# Editing a minibinder against a DUF4943 domain-containing protein

Target sequence: MKRFVTLCLFGLLCIFSNAQTPRSIDVPLLETDQEKENYLKQLVKNKRNLIGQPASEVYKALKADGFPIRHMSTSTVGPWSQPDGIEYMTGVICFDKTIKEIEATNIAFLVTIELGLWVNDVDFWQNLPKHNWMEYIQKRTGNDIIQDISYVKMRLH

Starting binder, 75 residues: MIKLVTLEGEDADEINVLVAAIYFLLEIGVEKGVDKDDLEDIMDRLKKVIKSGSEDSAEELSELLEELVVFIRAA

The two are predicted to dock like this:
Amino acid sequence: MKRFVTLCLFGLLCIFSNAQTPRSIDVPLLETDQEKENYLKQLVKNKRNLIGQPASEVYKALKADGFPIRHMSTSTVGPWSQPDGIEYMTGVICFDKTIKEIEATNIAFLVTIELGLWVNDVDFWQNLPKHNWMEYIQKRTGNDIIQDISYVKMRLH
Amino acid sequence: MIKLVTLEGEDADEINVLVAAIYFLLEIGVEKGVDKDDLEDIMDRLKKVIKSGSEDSAEELSELLEELVVFIRAA
Repeated sequence: MKRFVTLCLFGLLCIFSNAQTPRSIDVPLLETDQEKENYLKQLVKNKRNLIGQPASEVYKALKADGFPIRHMSTSTVGPWSQPDGIEYMTGVICFDKTIKEIEATNIAFLVTIELGLWVNDVDFWQNLPKHNWMEYIQKRTGNDIIQDISYVKMRLH
Repeated sequence: MIKLVTLEGEDADEINVLVAAIYFLLEIGVEKGVDKDDLEDIMDRLKKVIKSGSEDSAEELSELLEELVVFIRAA
């Protein structure tokens, strides 16, 4: 509810902010879902090289290797599991596709990076800037220490 | 049985994956104009499933995910 309402507002702002100029080509993107999946399998298989390092290292690796970060969300616990009823942000989730792109392709990759955070999730979303919010998330979390990395391929049929 | 959504992953926690997928599809539901009351019902049921901590949580979350896809397809 509060996360959903917050995401709805930020989703509209993020869609507007992300509908900006085409990015200049300086790193070849992974082009196919198979290339993305193969990349993520290797990333997770070798995650010991990233665990214990700052989150900026995984953001840098994804960008350098051509895995696009096109949407972001938070990884959370509660209100379902916390006695105070508060939903806490524990990490971030990086998506290879925007909401509009998933409508066209039916496949999205979700990369979860657990950061050992314990931040009120509603407060986090309410305090994001209106512009460049994904870049802000990456900078704000960039020094937090990677606890775990995983991915999921989601397919809509 | 026809599944409307599949999730495949590496080292992913099944519950966390299902919750993340539901949140992402809720964003799609908003974008597509799914009825707000239906989206809120999914959210409230999600909270109930996770709070229960039952052995059936993954199955229940999978059912919520499938219902959400039905709403999205209908919008």

The site on this DUF4943 domain-containing protein combines an exposed strand edge with a mostly hydrophobic surface. The binder's strand pairs through backbone hydrogen bonds with target Y151, K153, R155 and H157. Its first helix covers target H71, F95, I99, I102 and M154, and its second helix reaches W80 on a target loop.

All structures and binding outcomes here come from a computer model, not from measurements. Each variant is built on the incumbent, the best design so far, and compared with it.

## 1. L7I, K32D, I50L

With L7I, K32D and I50L, computed binding goes down sharply. In the starting design, binder L7 rests on target V152 and M154, K32 on target E103, and I50 on target W80. The variant cannot be placed reliably, so its contacts are unknown. Aspartate near E103 may cause repulsion, and the branching of I7 may fit the strand interface poorly.

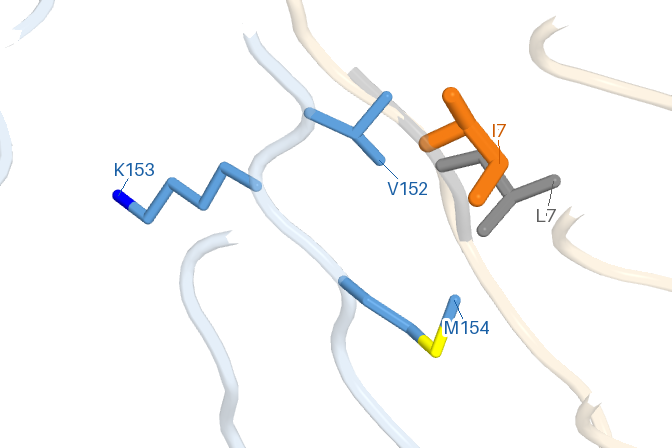
L7I beside target V152, K153 and M154, with the old side chain gray, the new one orange and target residues blue. The close-ups each come from a single predicted structure, whose polar contacts are dashed; the text follows the consensus of the predictions, so the two can differ.

## 2. E8L, Y23F, E27M

The E8L, Y23F, E27M variant is far less likely to bind, by the model, and has no dependable pose. E8L removes a negative charge near target E37, but the helix edits remove the groups that hydrogen-bond binder Y23 to target E87 and binder E27 to target H71. Which change matters is unresolved.

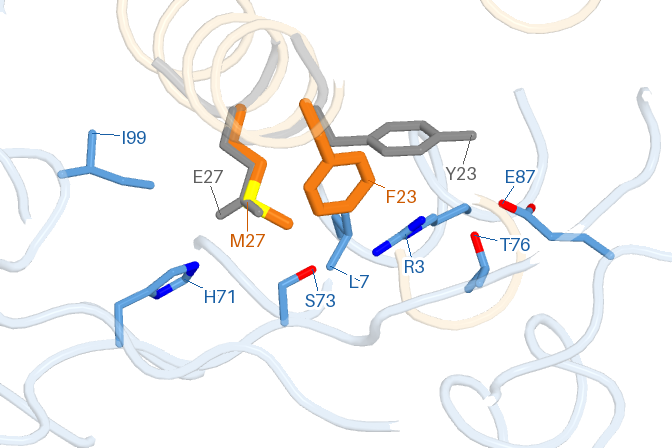
E27M and Y23F with target H71, E87 and I99.

## 3. A20Y, E31V, M43T

Computed binding falls steeply after A20Y, E31V and M43T. In the incumbent, binder A20 grazes target I93 and L110, E31 lies against target I99, and M43 has no lasting target contact. Tyrosine's rigid ring might crowd the space under the first helix, though no trustworthy pose is available to check this.

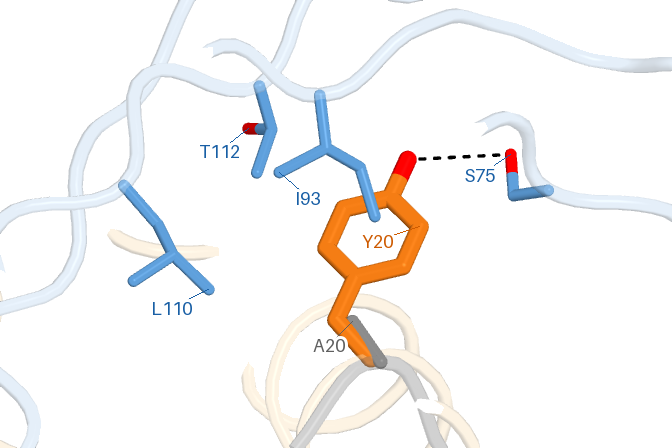
A20Y with target S75, I93, L110 and T112.

## 4. E10I, K32P, V69F

E10I, K32P and V69F make binding much less likely, by the model. Beforehand, binder E10 pairs with target Y151 and leans on it and V44, K32 meets target E103, and V69 skims target L156. The new arrangement is uncertain. Proline lacks a backbone hydrogen-bond donor and may distort the end of the first helix.

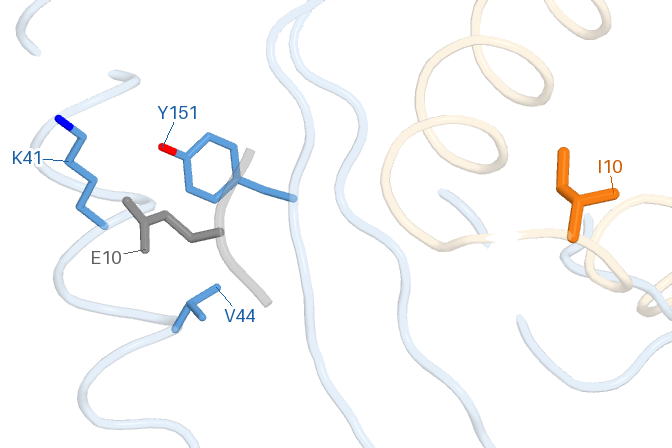
E10I with target K41, V44 and Y151.

## 5. G9A, D11G, K51R

With G9A, D11G and K51R, computed binding goes up, and this variant becomes the incumbent. Binder A9 stays in faint contact with the target strand. G11 gives up the loop's packing on target V44 and its salt bridge to target K47. On the second helix, R51 newly lies against target W80 and hydrogen-bonds to its backbone.

The pose shifts, bringing binder M43 and K47 onto W80 while the first helix loses some packing. A broader hold on the tryptophan may explain the gain, but no single edit can be credited.

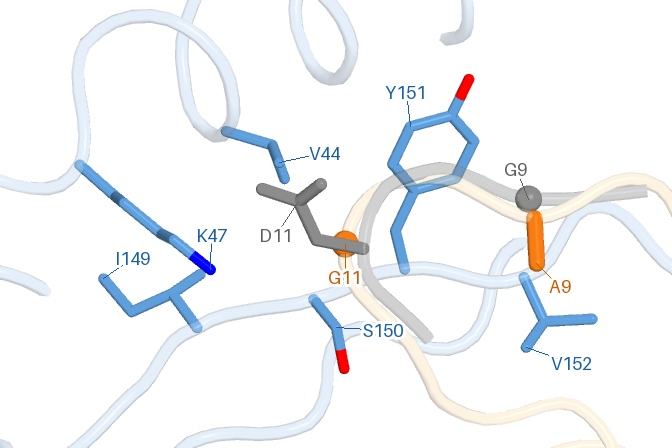
D11G and G9A with target V44, K47, Y151 and V152.

## 6. T6D, E27F, M43K

T6D, E27F and M43K bring computed binding down. Binder D6 keeps threonine's contacts with target R155 and H157, and F27 trades a hydrogen bond to target H71 for packing on H71 and I99. K43 leaves target W80, and binder L25 comes off target L156. One reading is that a charge suits position 43 less well than a hydrophobic side chain.

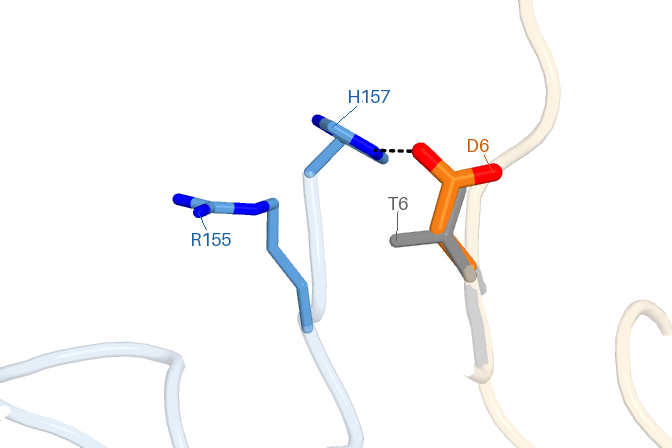
T6D with target R155 and H157.

## 7. M43I, I50L, R51E

Computed binding is about unchanged by M43I, I50L and R51E, so the incumbent stays. Binder I43 and L50 still sit against target W80, while E51 nearly loses touch with it. The broad indole ring seems to accept different aliphatic partners, and the arginine contact appears dispensable in this combination.

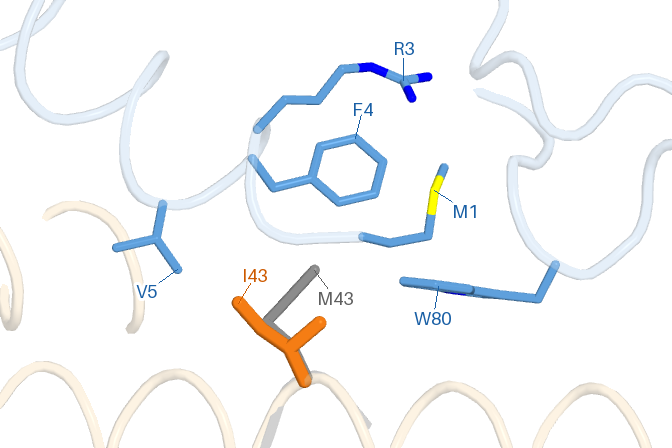
M43I with target F4, V5 and W80.

## 8. T6D, V17A, Y23D

The variant carrying T6D, V17A and Y23D is more likely to bind, by the model, and takes over as incumbent. Binder D6 preserves the bonds to target R155 and H157, and the smaller A17 still reaches target V152. Y23 had been resting on target W80, whereas D23 only brushes target T74. Binder L25 and M43 also lose packing. These contacts do not explain the improvement.

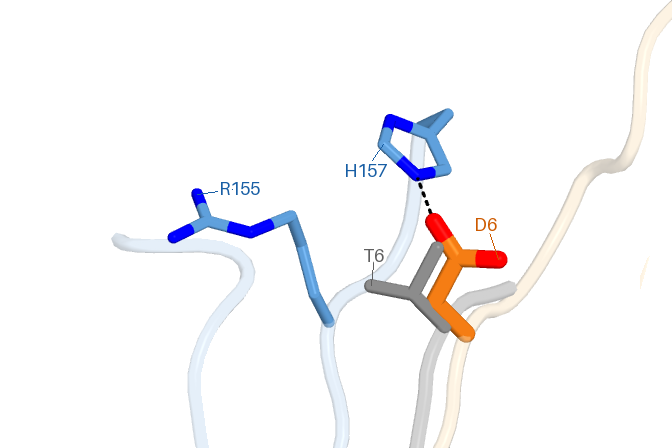
T6D alongside target R155 and H157.

## 9. D6N, A9I, A20K

After D6N, A9I and A20K, computed binding goes down. Binder N6 keeps its backbone pairing with target R155 but loses the hydrogen bond and packing with H157. I9 remains peripheral. K20 gains packing on target I93 and T112, while binder A17 leaves target V152. The lost histidine contact is a plausible cost, since a neutral amide accepts hydrogen bonds less strongly than a carboxylate.

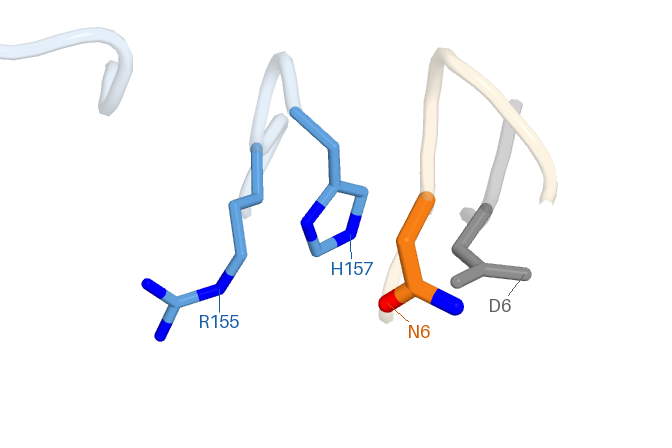
D6N with target R155 and H157.

## 10. L7Y, F24G, I28H

L7Y, F24G and I28H leave the design far less likely to bind, by the model, with no reliable placement. All replace hydrophobic contacts: binder L7 with target V152 and M154, F24 with target H71, F95, I99, I102 and M154, and I28 with target I99. Glycine probably leaves this patch uncovered and loosens the helix, while the other edits add polar groups to a nonpolar interface.

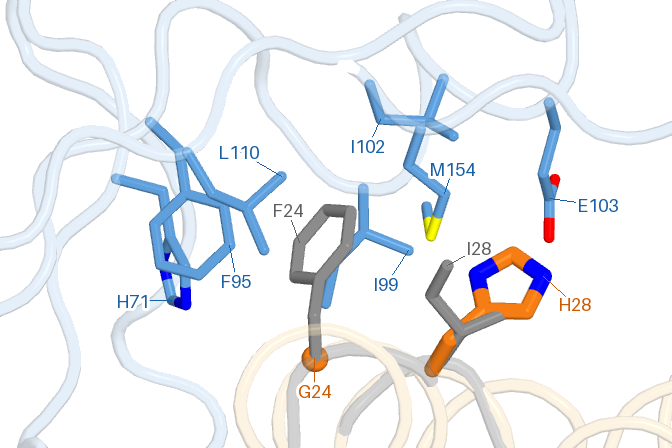
F24G and I28H with target H71, F95, I99, I102 and M154.

## 11. V5D, E10V, V69I

Computed binding drops a long way with V5D, E10V and V69I. In the incumbent, binder V5 lies on target M154 and L156, E10 pairs with and rests on target Y151, and V69 is marginal. The model gives no firm pose for the variant. Burying aspartate against nonpolar side chains is a likely penalty, although E10V may contribute.

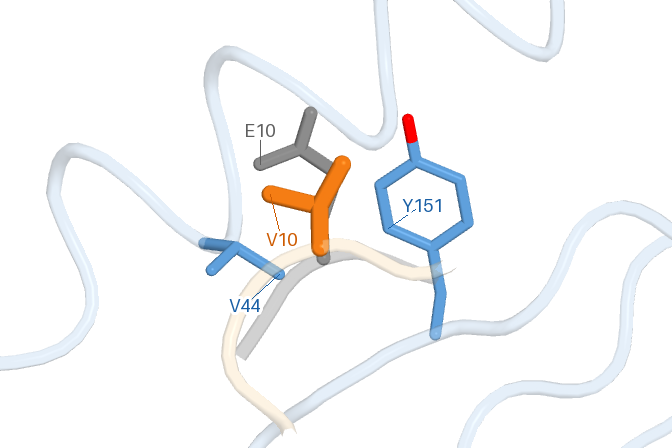
E10V with target V44 and Y151.

## 12. A20K, E27F, S57A

A20K, E27F and S57A send computed binding up, and all are carried into the new incumbent. Binder K20 stretches across target I93 and T112 to form a salt bridge with E114. F27 packs against target H71 in place of glutamate's hydrogen bonds to H71 and S73. Binder A57 has no steady partner, and A17 slips off target V152.

Lysine seems well matched to a largely nonpolar path ending in an acid. However, A20K and E27F each appeared in an earlier losing variant, A20K without the salt bridge, so their value may depend on the accompanying edits.

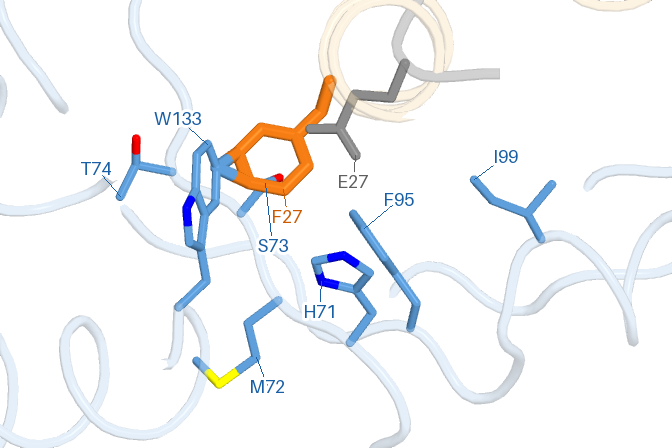
E27F with target H71, S73, F95 and I99.

## 13. E10H, G11V, D23T

With E10H, G11V and D23T, binding is much less likely, by the model, and the pose is unresolved. Incumbent E10 lies along target Y151, while G11 lightly touches target V44, K47 and S150, and D23 skims target S75, T76 and I93. Valine may restrict a loop shape that glycine allows, or histidine may disturb the end of the paired strand.

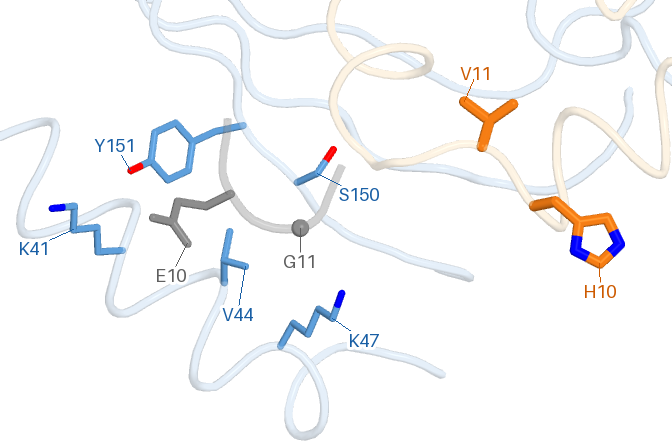
E10H and G11V with target V44, K47, S150 and Y151.

## 14. I15V, F24V, K47I

I15V, F24V and K47I leave computed binding roughly level and are not kept. Binder V24 retains target F95 and L110 and picks up I93, but lets go of I102 and M154. Binder I47 loses the packing on target W80 and the salt bridge to E87, and position 15 stays out of the interface. A new hydrogen bond from binder D23 to the backbone of target T76 may offset some of the losses.

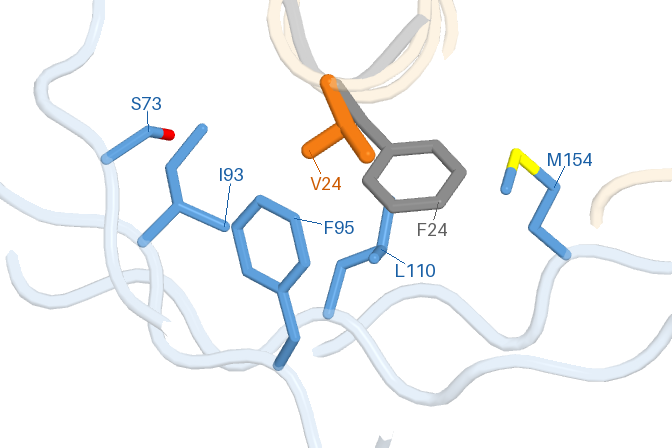
F24V with target I93, F95, L110 and M154.

## 15. D23K, L46M, K47R

Computed binding goes down markedly with D23K, L46M and K47R. Binder K23 gains a hydrogen bond to target T76 and a salt bridge to E87. M46 and R47 stay on target W80, but binder position 47 loses its own bridge to E87, and K20 loses its bridge to target E114. The added positive charge may upset the existing ion pairs at a cost greater than its new contacts repay.

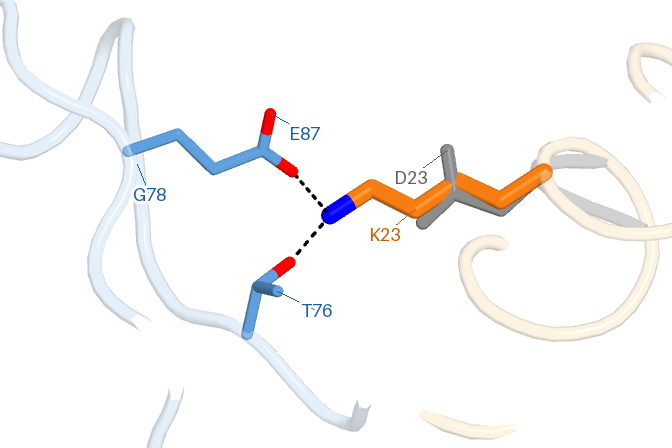
D23K with target T76, G78 and E87.

## 16. K3L, F27T, E31R

The K3L, F27T, E31R variant is far less likely to bind, by the model. Binder L3 remains at the fringe of target H157, and R31 still lies on target I99. T27 loses the ring's packing against target H71 and only grazes I99. That loss is the clearest suspect, though the charge reversal at position 31 could also matter.

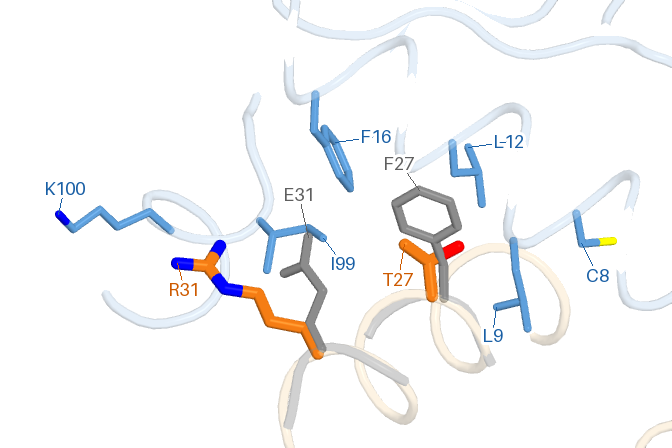
F27T and E31R with nearby target residues, including I99 and K100.

## 17. D23F, I28Y, I50Y

D23F, I28Y and I50Y lower computed binding. Binder F23 hardly reaches target T76. Y28 keeps target I99 and adds a hydrogen bond to E103, but Y50 largely withdraws from target W80. The new bond probably does not make up for poorer tryptophan packing and a ring at position 23 with little to cover.

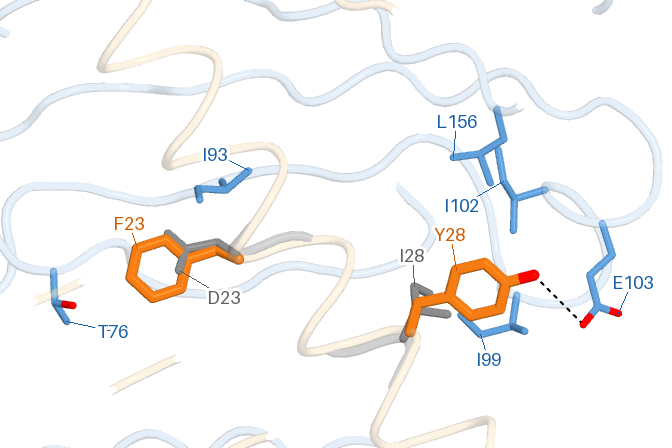
I28Y and D23F with target T76, I99 and E103.

## 18. A21W, F24V, K47N

With A21W, F24V and K47N, computed binding goes down heavily. Binder W21 reaches target I102, A108 and M154, and the pose shifts. V24 keeps only target F95, binder L25 leaves M154, and N47 stays on target W80 without the bridge to E87. Variant 14 tolerated both F24V and the loss of that bridge, which suggests that the bulky W21 displaces the helix.

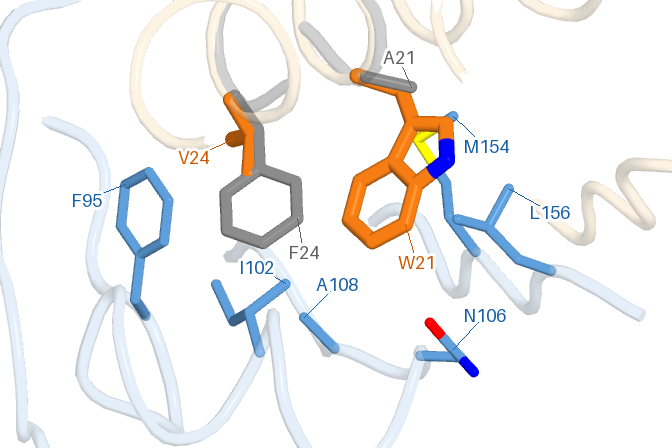
F24V and A21W with target F95, I102, A108 and M154.

## The best design

Variant 12 is the best overall and is far more likely to bind than the starting design, by the model. It carries G9A, D11G and K51R from variant 5, T6D, V17A and Y23D from variant 8, and its own A20K, E27F and S57A.

Final sequence: MIKLVDLEAEGADEINALVKAIDFLLFIGVEKGVDKDDLEDIMDRLKKVIRSGSEDAAEELSELLEELVVFIRAA

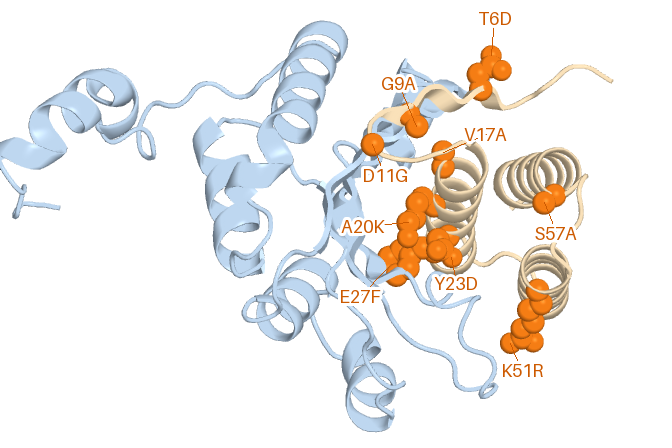
The final complex, with the target pale blue, the binder pale orange and side chains that differ from the start as orange spheres.

## What this target wants from a binder

The predictions favor backbone pairing between binder positions 4 to 10 and the target edge from Y151 to H157. Hydrophobic V5 and L7 cover target V152, M154 and L156, aspartate or threonine at 6 hydrogen-bonds to target H157, and E10 lies on target Y151.

On the first helix, they favor lysine at 20 reaching target E114, a hydrophobic residue at 24 over target F95 and L110, and phenylalanine at 27 against target H71. Binder L25 and I28 cover target M154 and I99, and K32 pairs with target E103. On the second helix, aliphatic residues at 46 and 50 hold target W80. Binder K47 adds a salt bridge to target E87 that appears replaceable.

Because the edits came in groups, the cautions are inferences. The predictions argue against charge at binder positions 5 or 43, replacing E10, bulk at 21 or 50, lysine at 23, glycine at 24, threonine at 27, and proline or an acid at 32.